# Reading a nanobody's interface with an L7ae-like protein

The target is a 50S ribosomal protein L7ae-like protein from Clostridia, possibly a single domain of it: MQPDLQDVQFFVGLKQSTEAIKNGTAKKAYIANDADDHIRLPFVALCNEKGVPLEFCETKEKLGKDFGISVCAACAVILK

The starting binder is a nanobody: QVQLQESGGGLVQAGGSLRLSCAASGSISDIRIMGWYRQAPGKEREFVAGILVEIYTMYADSVKGRFTISRDNDTVYLQMNSLKPEDTAVYYCAAREGYGSGSDNYPIYWGQGTQVTVSS

Folding the sequences together gives this model.
């Protein structure tokens, strides 16, 4: 079965992103380089622990724009 | 409410290239994902490529390495290189609303299609 646009699901924000990583539904994660250390460092550690690929984005502003929202975002995930 | 207009289709020799464009208009503030499907005569419509906003791309295995999807705001492009007769189809632009919450019922909007014909 090939990929489909309906199969693409994502969350933006720490709470839902963290839950998805912890429960094994995250396919790929994104974190902003300028996110606060108390958010960024545990998030990176969690992704490493769970084996979720992680991409670093330059800023919260860019990450928010990349996911089509009008506000900054510290992190986001693409779901399986 | 969302309208998609494809352009760039045509006739090309095998090994050639085409670039498809799709412009979205209307109530597009909730559009997060855009992409391309194709349908050859007598076959079911199949996924070709998709892009989440401007950052996450997906491709059908049959086009990986030959096709490149990109997006500039409300316009999505499909650069098609090394075309083969098997790529002959009507190519449809598609756009999807919604956020990731695990629902399969997000609306998908379709363009009217643009014909791509690759001669041997």
């Amino acid at each position: 079965m090939q990929p489909d646009l309906q199969d693409v699901q994502f969350f933006v924000g720490l709470k839902q992103s963290t839950e998805a990583i912890k429960n094994g539904t995250a396919k790929k994660a994104y974190i902003a380089n300028d996110a606060d250390d108390h958010i960024r460092l545990p998030f990176v550690a969690l992704c490493n622990e769970k084996g979720v690929p992680l991409e670093f984005c330059e800023t919260k502003e860019k990450l928010g724009k990349d996911f089509g929202i009008s506000v900054c975002a510290a992190c986001a995930v693409i779901l399986k | 409410q969302v309208q998609l207009q494809e352009s760039g289709g045509g006739l090309v020799q095998a090994g050639g290239s085409l670039r498809l464009s799709c412009a979205a208009s209307g109530s597009i503030s909730d559009i997060r994902i855009m992409g391309w499907y194709r349908q050859a005569p007598g076959k079911e419509r199949e996924f070709v490529a998709g892009i989440l906003v401007e950052i996450y791309t997906m491709y059908a295995d049959s086009v990986k390495g030959r096709f490149t999807i990109s997006r500039d705001n409300d316009t999505v492009y499909l650069q098609m290189n090394s075309l083969k007769p098997e790529d002959t189809a009507v190519y449809y632009c598609a756009a999807r609303e919604g956020y990731g919450s695990g629902s399969d019922n997000y609306p998908i909007y379709w363009g009217q299609g643009t014909q791509v014909t690759v001669s041997s």

Both chains are numbered sequentially, with no antibody numbering scheme. The site combines the target's N-terminal stretch (P3 to F10), strands bearing K27, Y30 and I78, and a helix that runs through D66 and F67 into a loop at G68. The binder's framework Y37 and F47 meet the N-terminal stretch, CDR1 spans target L5 to G68, CDR2 covers the helix and nearby strands, and CDR3 follows target Q6 to F10.

Every structure and outcome here is a model's prediction, untested by experiment. Each mutant is compared with the parent, meaning the best design so far.

## The loops around target F10

Does G35→R/G100→L raise, lower or preserve binding? It is predicted to lower it. In the parent, binder G35 grazes target L5, and binder G100 makes a backbone hydrogen bond with target F10. The mutant cannot be placed reliably. A long, charged arginine may fit poorly beside L5, though either edit could be responsible.

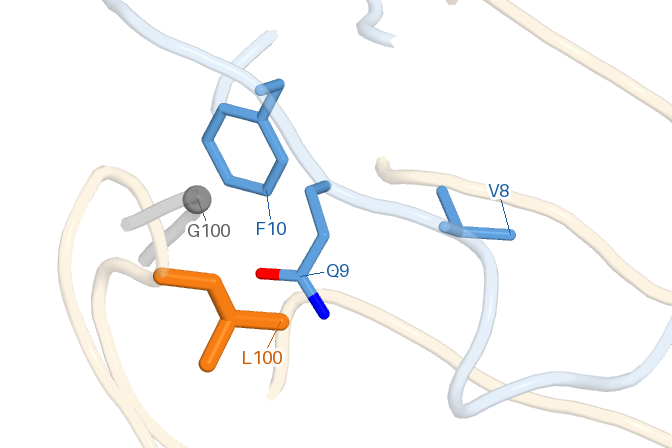
G100→L is overlaid on the parent's pose near target V8, Q9 and F10, with the old side chain gray, the new one orange and target residues blue. These views use one predicted model apiece and draw its polar contacts as dashes; only those that persist from model to model count as bonds in the text.

Where does L52→E/G100→A stand relative to the parent? Far behind, in predicted binding. Binder L52 nestles among target F10, F67 and I78, and the mutant has no dependable pose. Burying a carboxylate among nonpolar groups is costly, which makes E52 the likelier culprit, although the alanine is not tested alone.

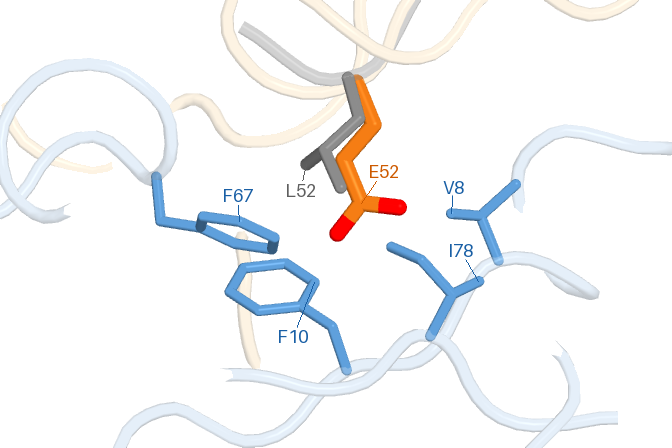
L52→E is overlaid on the parent's pose beside target V8, F10, F67 and I78.

Is R32→F/Y106→E an improvement? No, it is a predicted step backward. Binder R32 lies against target F10 and G68 and hydrogen-bonds to the G68 backbone, while the backbone of binder Y106 bonds to target Q6. The new arrangement is uncertain. Phenylalanine cannot supply the arginine's side-chain bond, which may be part of the cost.

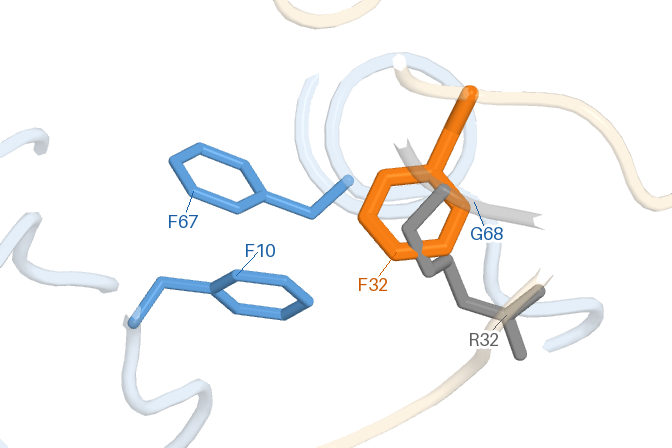
R32→F is shown with target F10, F67 and G68.

What impact does V53→G/G100→Y have on binding? Positive, most likely, according to the model. Binder V53 rests against target D66 and F67, whereas G53 only brushes D66. Binder Y100 gives up the glycine's backbone bond and lightly touches target Q9 and F10. These thinner contacts do not explain the gain, though glycine might let CDR2 turn more comfortably. Both edits carry forward.

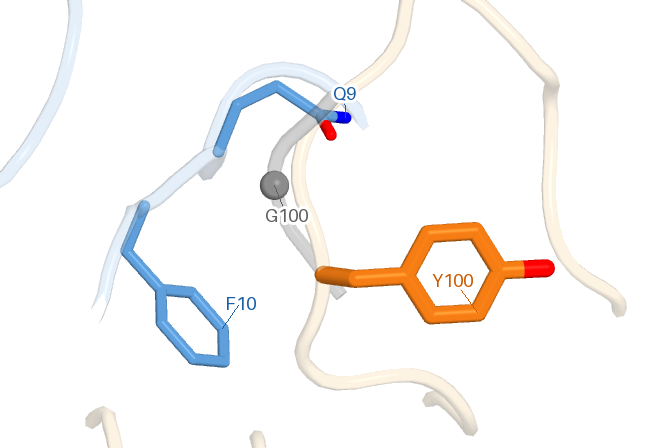
G100→Y is shown with target Q9 and F10.

Does G102→D/Y106→F strengthen, weaken or preserve binding? It is expected to preserve it. Binder position 102 loses its backbone bond to target Q9, while F106 keeps the one to target Q6 and adds packing there, so the tyrosine hydroxyl seems dispensable. Small gains elsewhere, including binder I55 against target C57, may offset the loss. The parent stays.

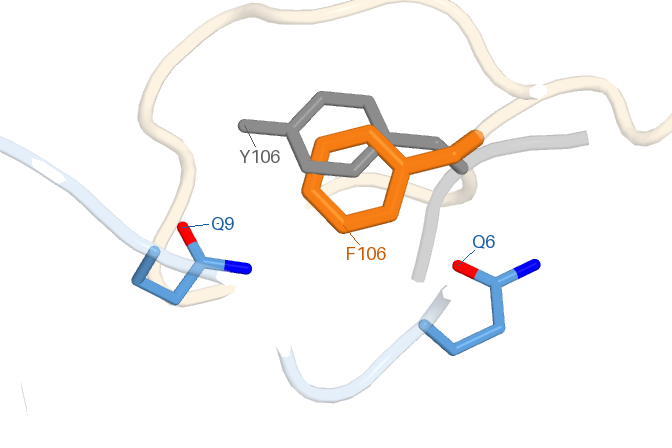
Y106→F is shown with target Q6 and Q9.

How does R32→N/S101→G/S103→L compare with the parent? It comes out ahead in the prediction. Binder N32 stays against target G68, but its hydrogen bond goes to the backbone of target F67 instead of G68. Binder G101 loses the serine's backbone bond to target F10 and its packing with F11, and position 103 has no lasting contact either way. Binder E54 gains a backbone bond to target D66, and binder I55 reaches target C57. A shorter polar residue at 32 may help CDR2 settle, but the credit is shared, and all three edits are kept.

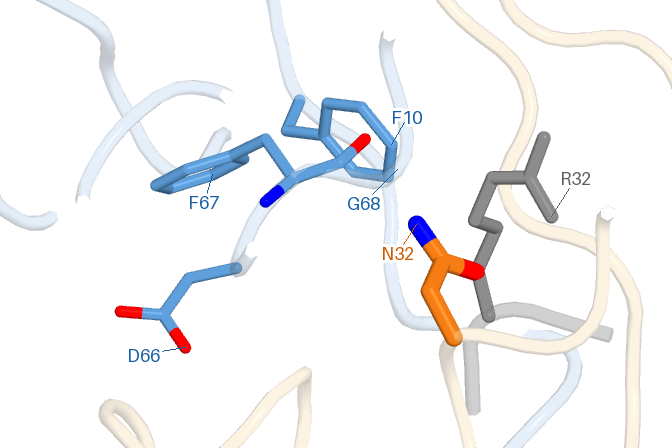
R32→N is shown with target F10, D66, F67 and G68.

## Around the target's K62–F67 helix

Does G53→E/G102→D improve on the parent? No, predicted binding falls steeply, and no trustworthy pose emerges. In this parent, binder G53 bonds backbone to backbone with target D66, and binder G102 skims target Q9. Since D102 was tolerated in an earlier mutant, suspicion falls on E53, which would bring bulk and a like charge up to D66.

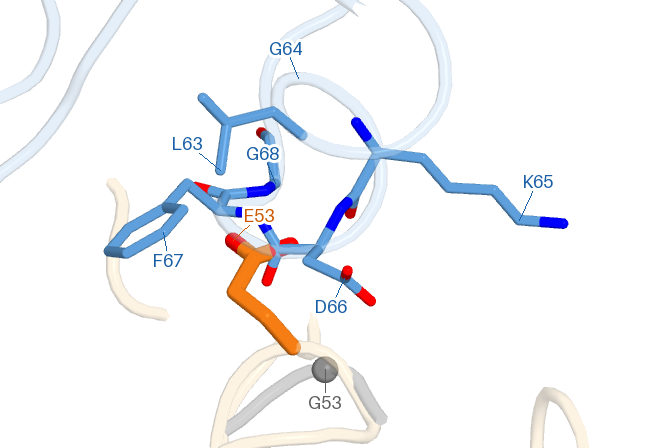
G53→E is overlaid on the parent's pose along target L63 to G68.

How would you describe the effect of Y56→G/Y106→W? Strongly negative, the model suggests, and the complex is left unresolved. Binder Y56 hydrogen-bonds to target K27 and leans on target I78, and glycine can replace neither side-chain contact. Tryptophan could also crowd the spot where the backbone of binder Y106 bonds to target Q6.

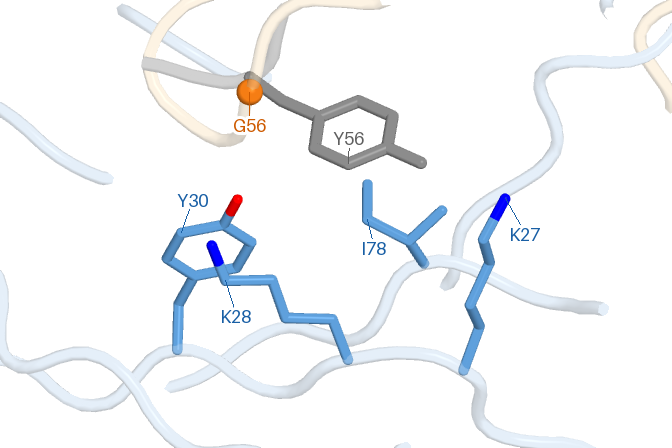
Y56→G is overlaid on the parent's pose near target K27, K28, Y30 and I78.

Does binding rise, fall or hold with E54→R/G102→P? It is predicted to fall. Binder E54 forms a salt bridge with target K62. R54 keeps a backbone bond to target D66 but loses the bridge, putting a positive charge near the lysine. Binder P102 drops the light touch on target Q9, and binder I55 trades target C57 for F67. Some new packing with target V8 and F10 apparently fails to compensate.

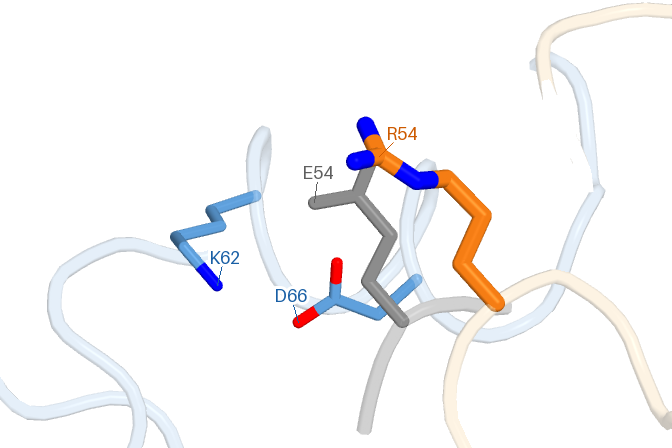
E54→R is shown with target K62 and D66.

Where does N32→R/Y100→N land against the parent? Behind it, as modelled. Binder R32 shifts the hydrogen bond from the backbone of target F67 back to G68. Binder Y100, by now lying against target V12 and I69, gives way to an asparagine that touches target F11 and bonds to Q16 and the V12 backbone. Binder I55 loses target C57, and binder Y106 loses its bond to target Q6. New hydrogen bonds need not repay lost packing, since polar groups must shed water to form them.

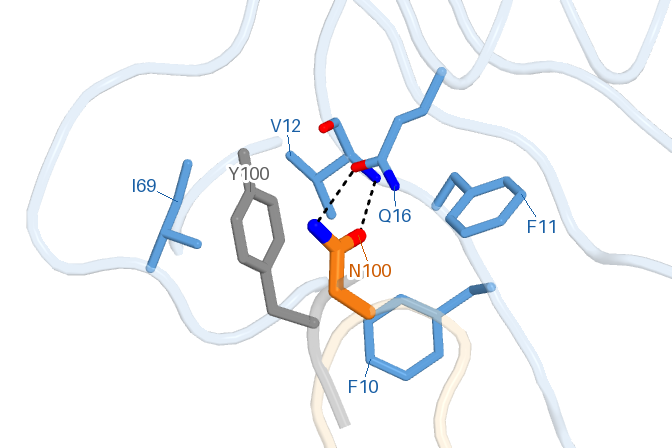
Y100→N is shown with target F10, F11, V12, Q16 and I69.

## The patch formed by target L5, V8, F10 and F67

Is L52→W/Y99→S a step forward? No, it is a large predicted step back, with no credible pose. Binder L52 fits against target F10 and F67, while binder Y99 only just reaches F10. Tryptophan is hydrophobic but may be too large for the leucine's space, and losing the ring at 99 could also disturb CDR3.

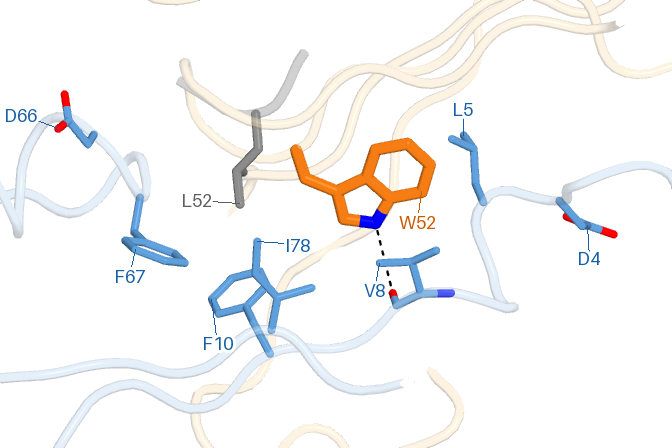
L52→W is shown with target L5, V8, F10, F67, I78 and their neighbors.

What effect does G50→N/Y59→R have? Very negative, most likely, as computed. Binder G50 and Y59 make only glancing contact with target L5 and P3, respectively, and the mutant's placement is unreliable. Such slight contacts explain little, though a polar amide may be unwelcome beside L5.

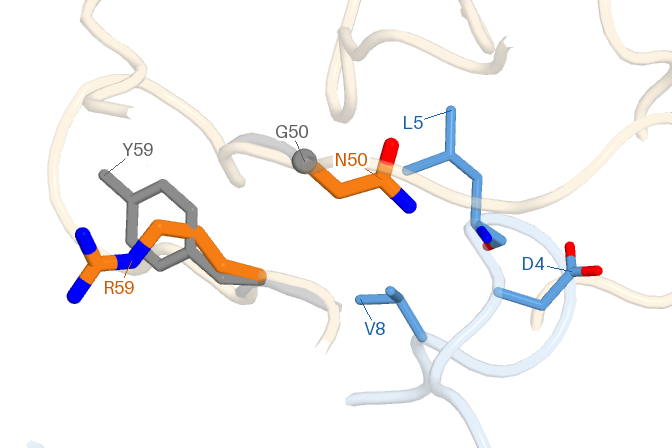
G50→N/Y59→R is overlaid on the parent's pose near target D4, L5 and V8.

Does L52→F/Y56→D/L103→I raise, lower or preserve binding? It lowers predicted binding sharply and leaves the pose in doubt. Binder position 103 has no lasting contact in the parent, so the other edits are likelier causes. Phenylalanine may not fit where binder L52 meets target F10 and F67. Aspartate could pair with target K27, but cannot cover target I78 as binder Y56 does.

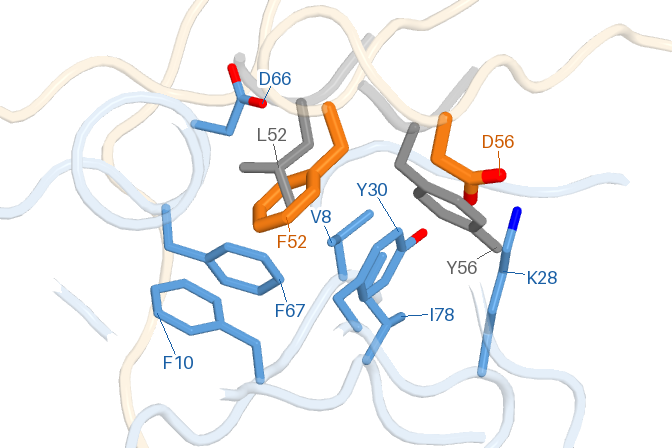
L52→F/Y56→D is shown with target F10, K28, Y30, F67, I78 and their neighbors.

Where does I33→L/M34→V stand? Level with the parent in predicted binding. Binder L33 covers target L5 and V8 just as isoleucine does, and position 34 still only grazes L5. Binder R96 loses a bond to the target Q6 backbone at no evident cost. The patch seems to accept either aliphatic shape, and the parent is retained.

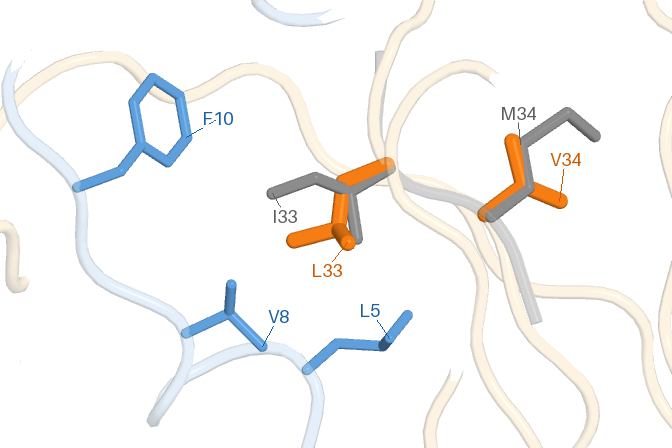
I33→L/M34→V is shown with target L5, V8 and F10.

Is I33→K/E54→Q better than the parent? No, it is expected to bind far less well, and its pose is uncertain. Lysine brings a charge to where binder I33 covers target L5 and V8. Glutamine removes the charge that binder E54 pairs with target K62. Either change could hurt.

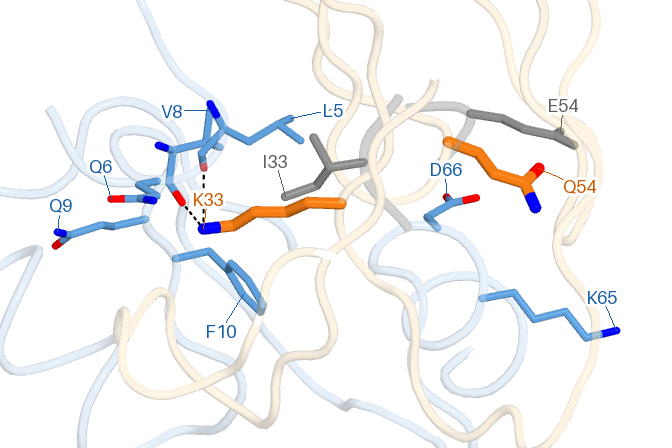
I33→K/E54→Q is shown with target L5, V8, F10, K65, D66 and their neighbors.

## The surfaces near target Q6, L5 and Y30

What is the impact of Y106→I/P107→T? Probably positive, by the prediction. Binder I106 exchanges the backbone bond to target Q6 for packing against that residue, and position 107 has no lasting contact before or after. Replacing proline may let CDR3 adjust, but the contacts alone hardly account for the gain. Both edits pass into the parent.

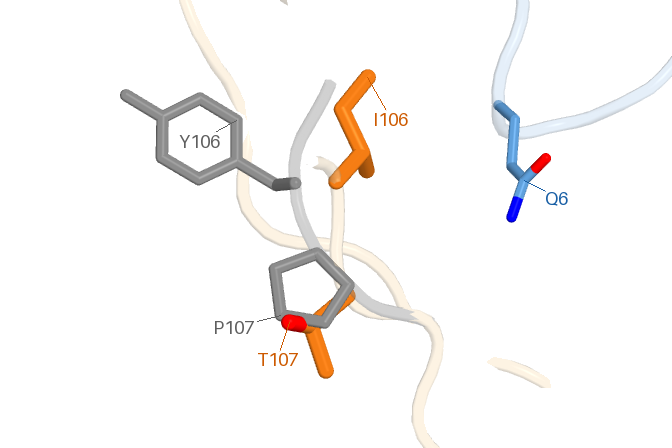
Y106→I/P107→T is shown with target Q6.

Does G50→L/I55→L strengthen, weaken or preserve binding? It is predicted to strengthen it. Where binder G50 scarcely reaches target L5, leucine presses against both L5 and V8. Binder L55 keeps target Y30, C57 and D66 and adds F67. Binder N32 shifts its packing from target G68 to F10 and F67, and framework N73 bonds to target K65, while binder M58 and Y100 lose target V8 and F10, respectively. Fuller coverage of nonpolar surface plausibly explains the gain, and both edits are kept.

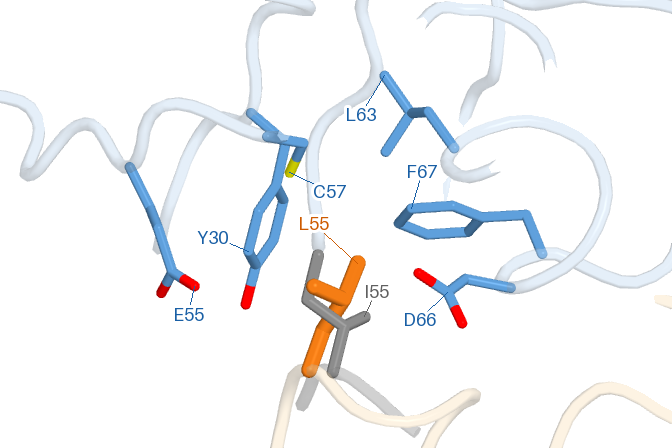
I55→L is shown with target Y30, C57, D66, F67 and their neighbors.

## What this target wants

The best design overall carries R32→N/G50→L/V53→G/I55→L/G100→Y/S101→G/S103→L/Y106→I/P107→T: QVQLQESGGGLVQAGGSLRLSCAASGSISDINIMGWYRQAPGKEREFVALILGELYTMYADSVKGRFTISRDNDTVYLQMNSLKPEDTAVYYCAAREGYYGGLDNITIYWGQGTQVTVSS

Its interface is modelled with confidence, and it is predicted to bind far better than the starting nanobody.

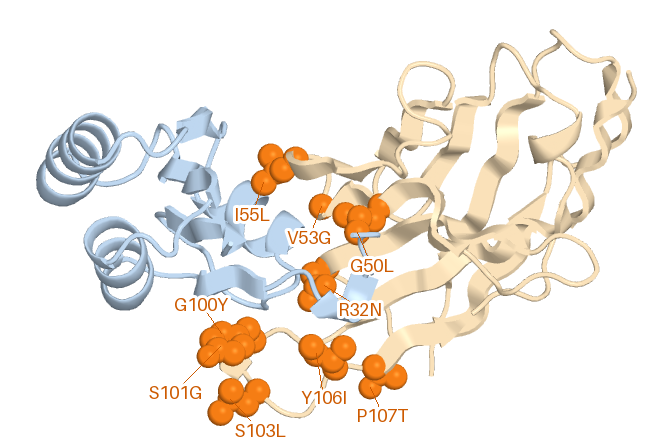
The final complex is shown with the target pale blue, the binder pale orange and side chains that differ from the start as orange spheres.

Because edits arrive in groups, each positional preference is an inference. The predictions favor medium-sized aliphatic side chains over the target's nonpolar surface: isoleucine or leucine at binder 33 and leucine at 50 for target L5 and V8, leucine at 52 for target F10 and F67, and leucine at 55 for target Y30, C57 and F67. Binder Y37, F47 and R96, never varied, hold the target's N-terminal stretch.

Around that core, they favor a short polar residue at binder 32, glycine at 53 beside target D66, glutamate at 54 for target K62, and tyrosine at 56 for target K27 and I78. In the final CDR3, Y99 lies against target F10 and I69, and Y100 against target Q9, F11 and L79. Binder 106 accommodates tyrosine, phenylalanine or isoleucine.

The predictions argue against charge at binder 33, 35, 52 or 53, aromatic bulk at 52, a polar residue at 50, and giving up the acid at 54 or the ring at 56.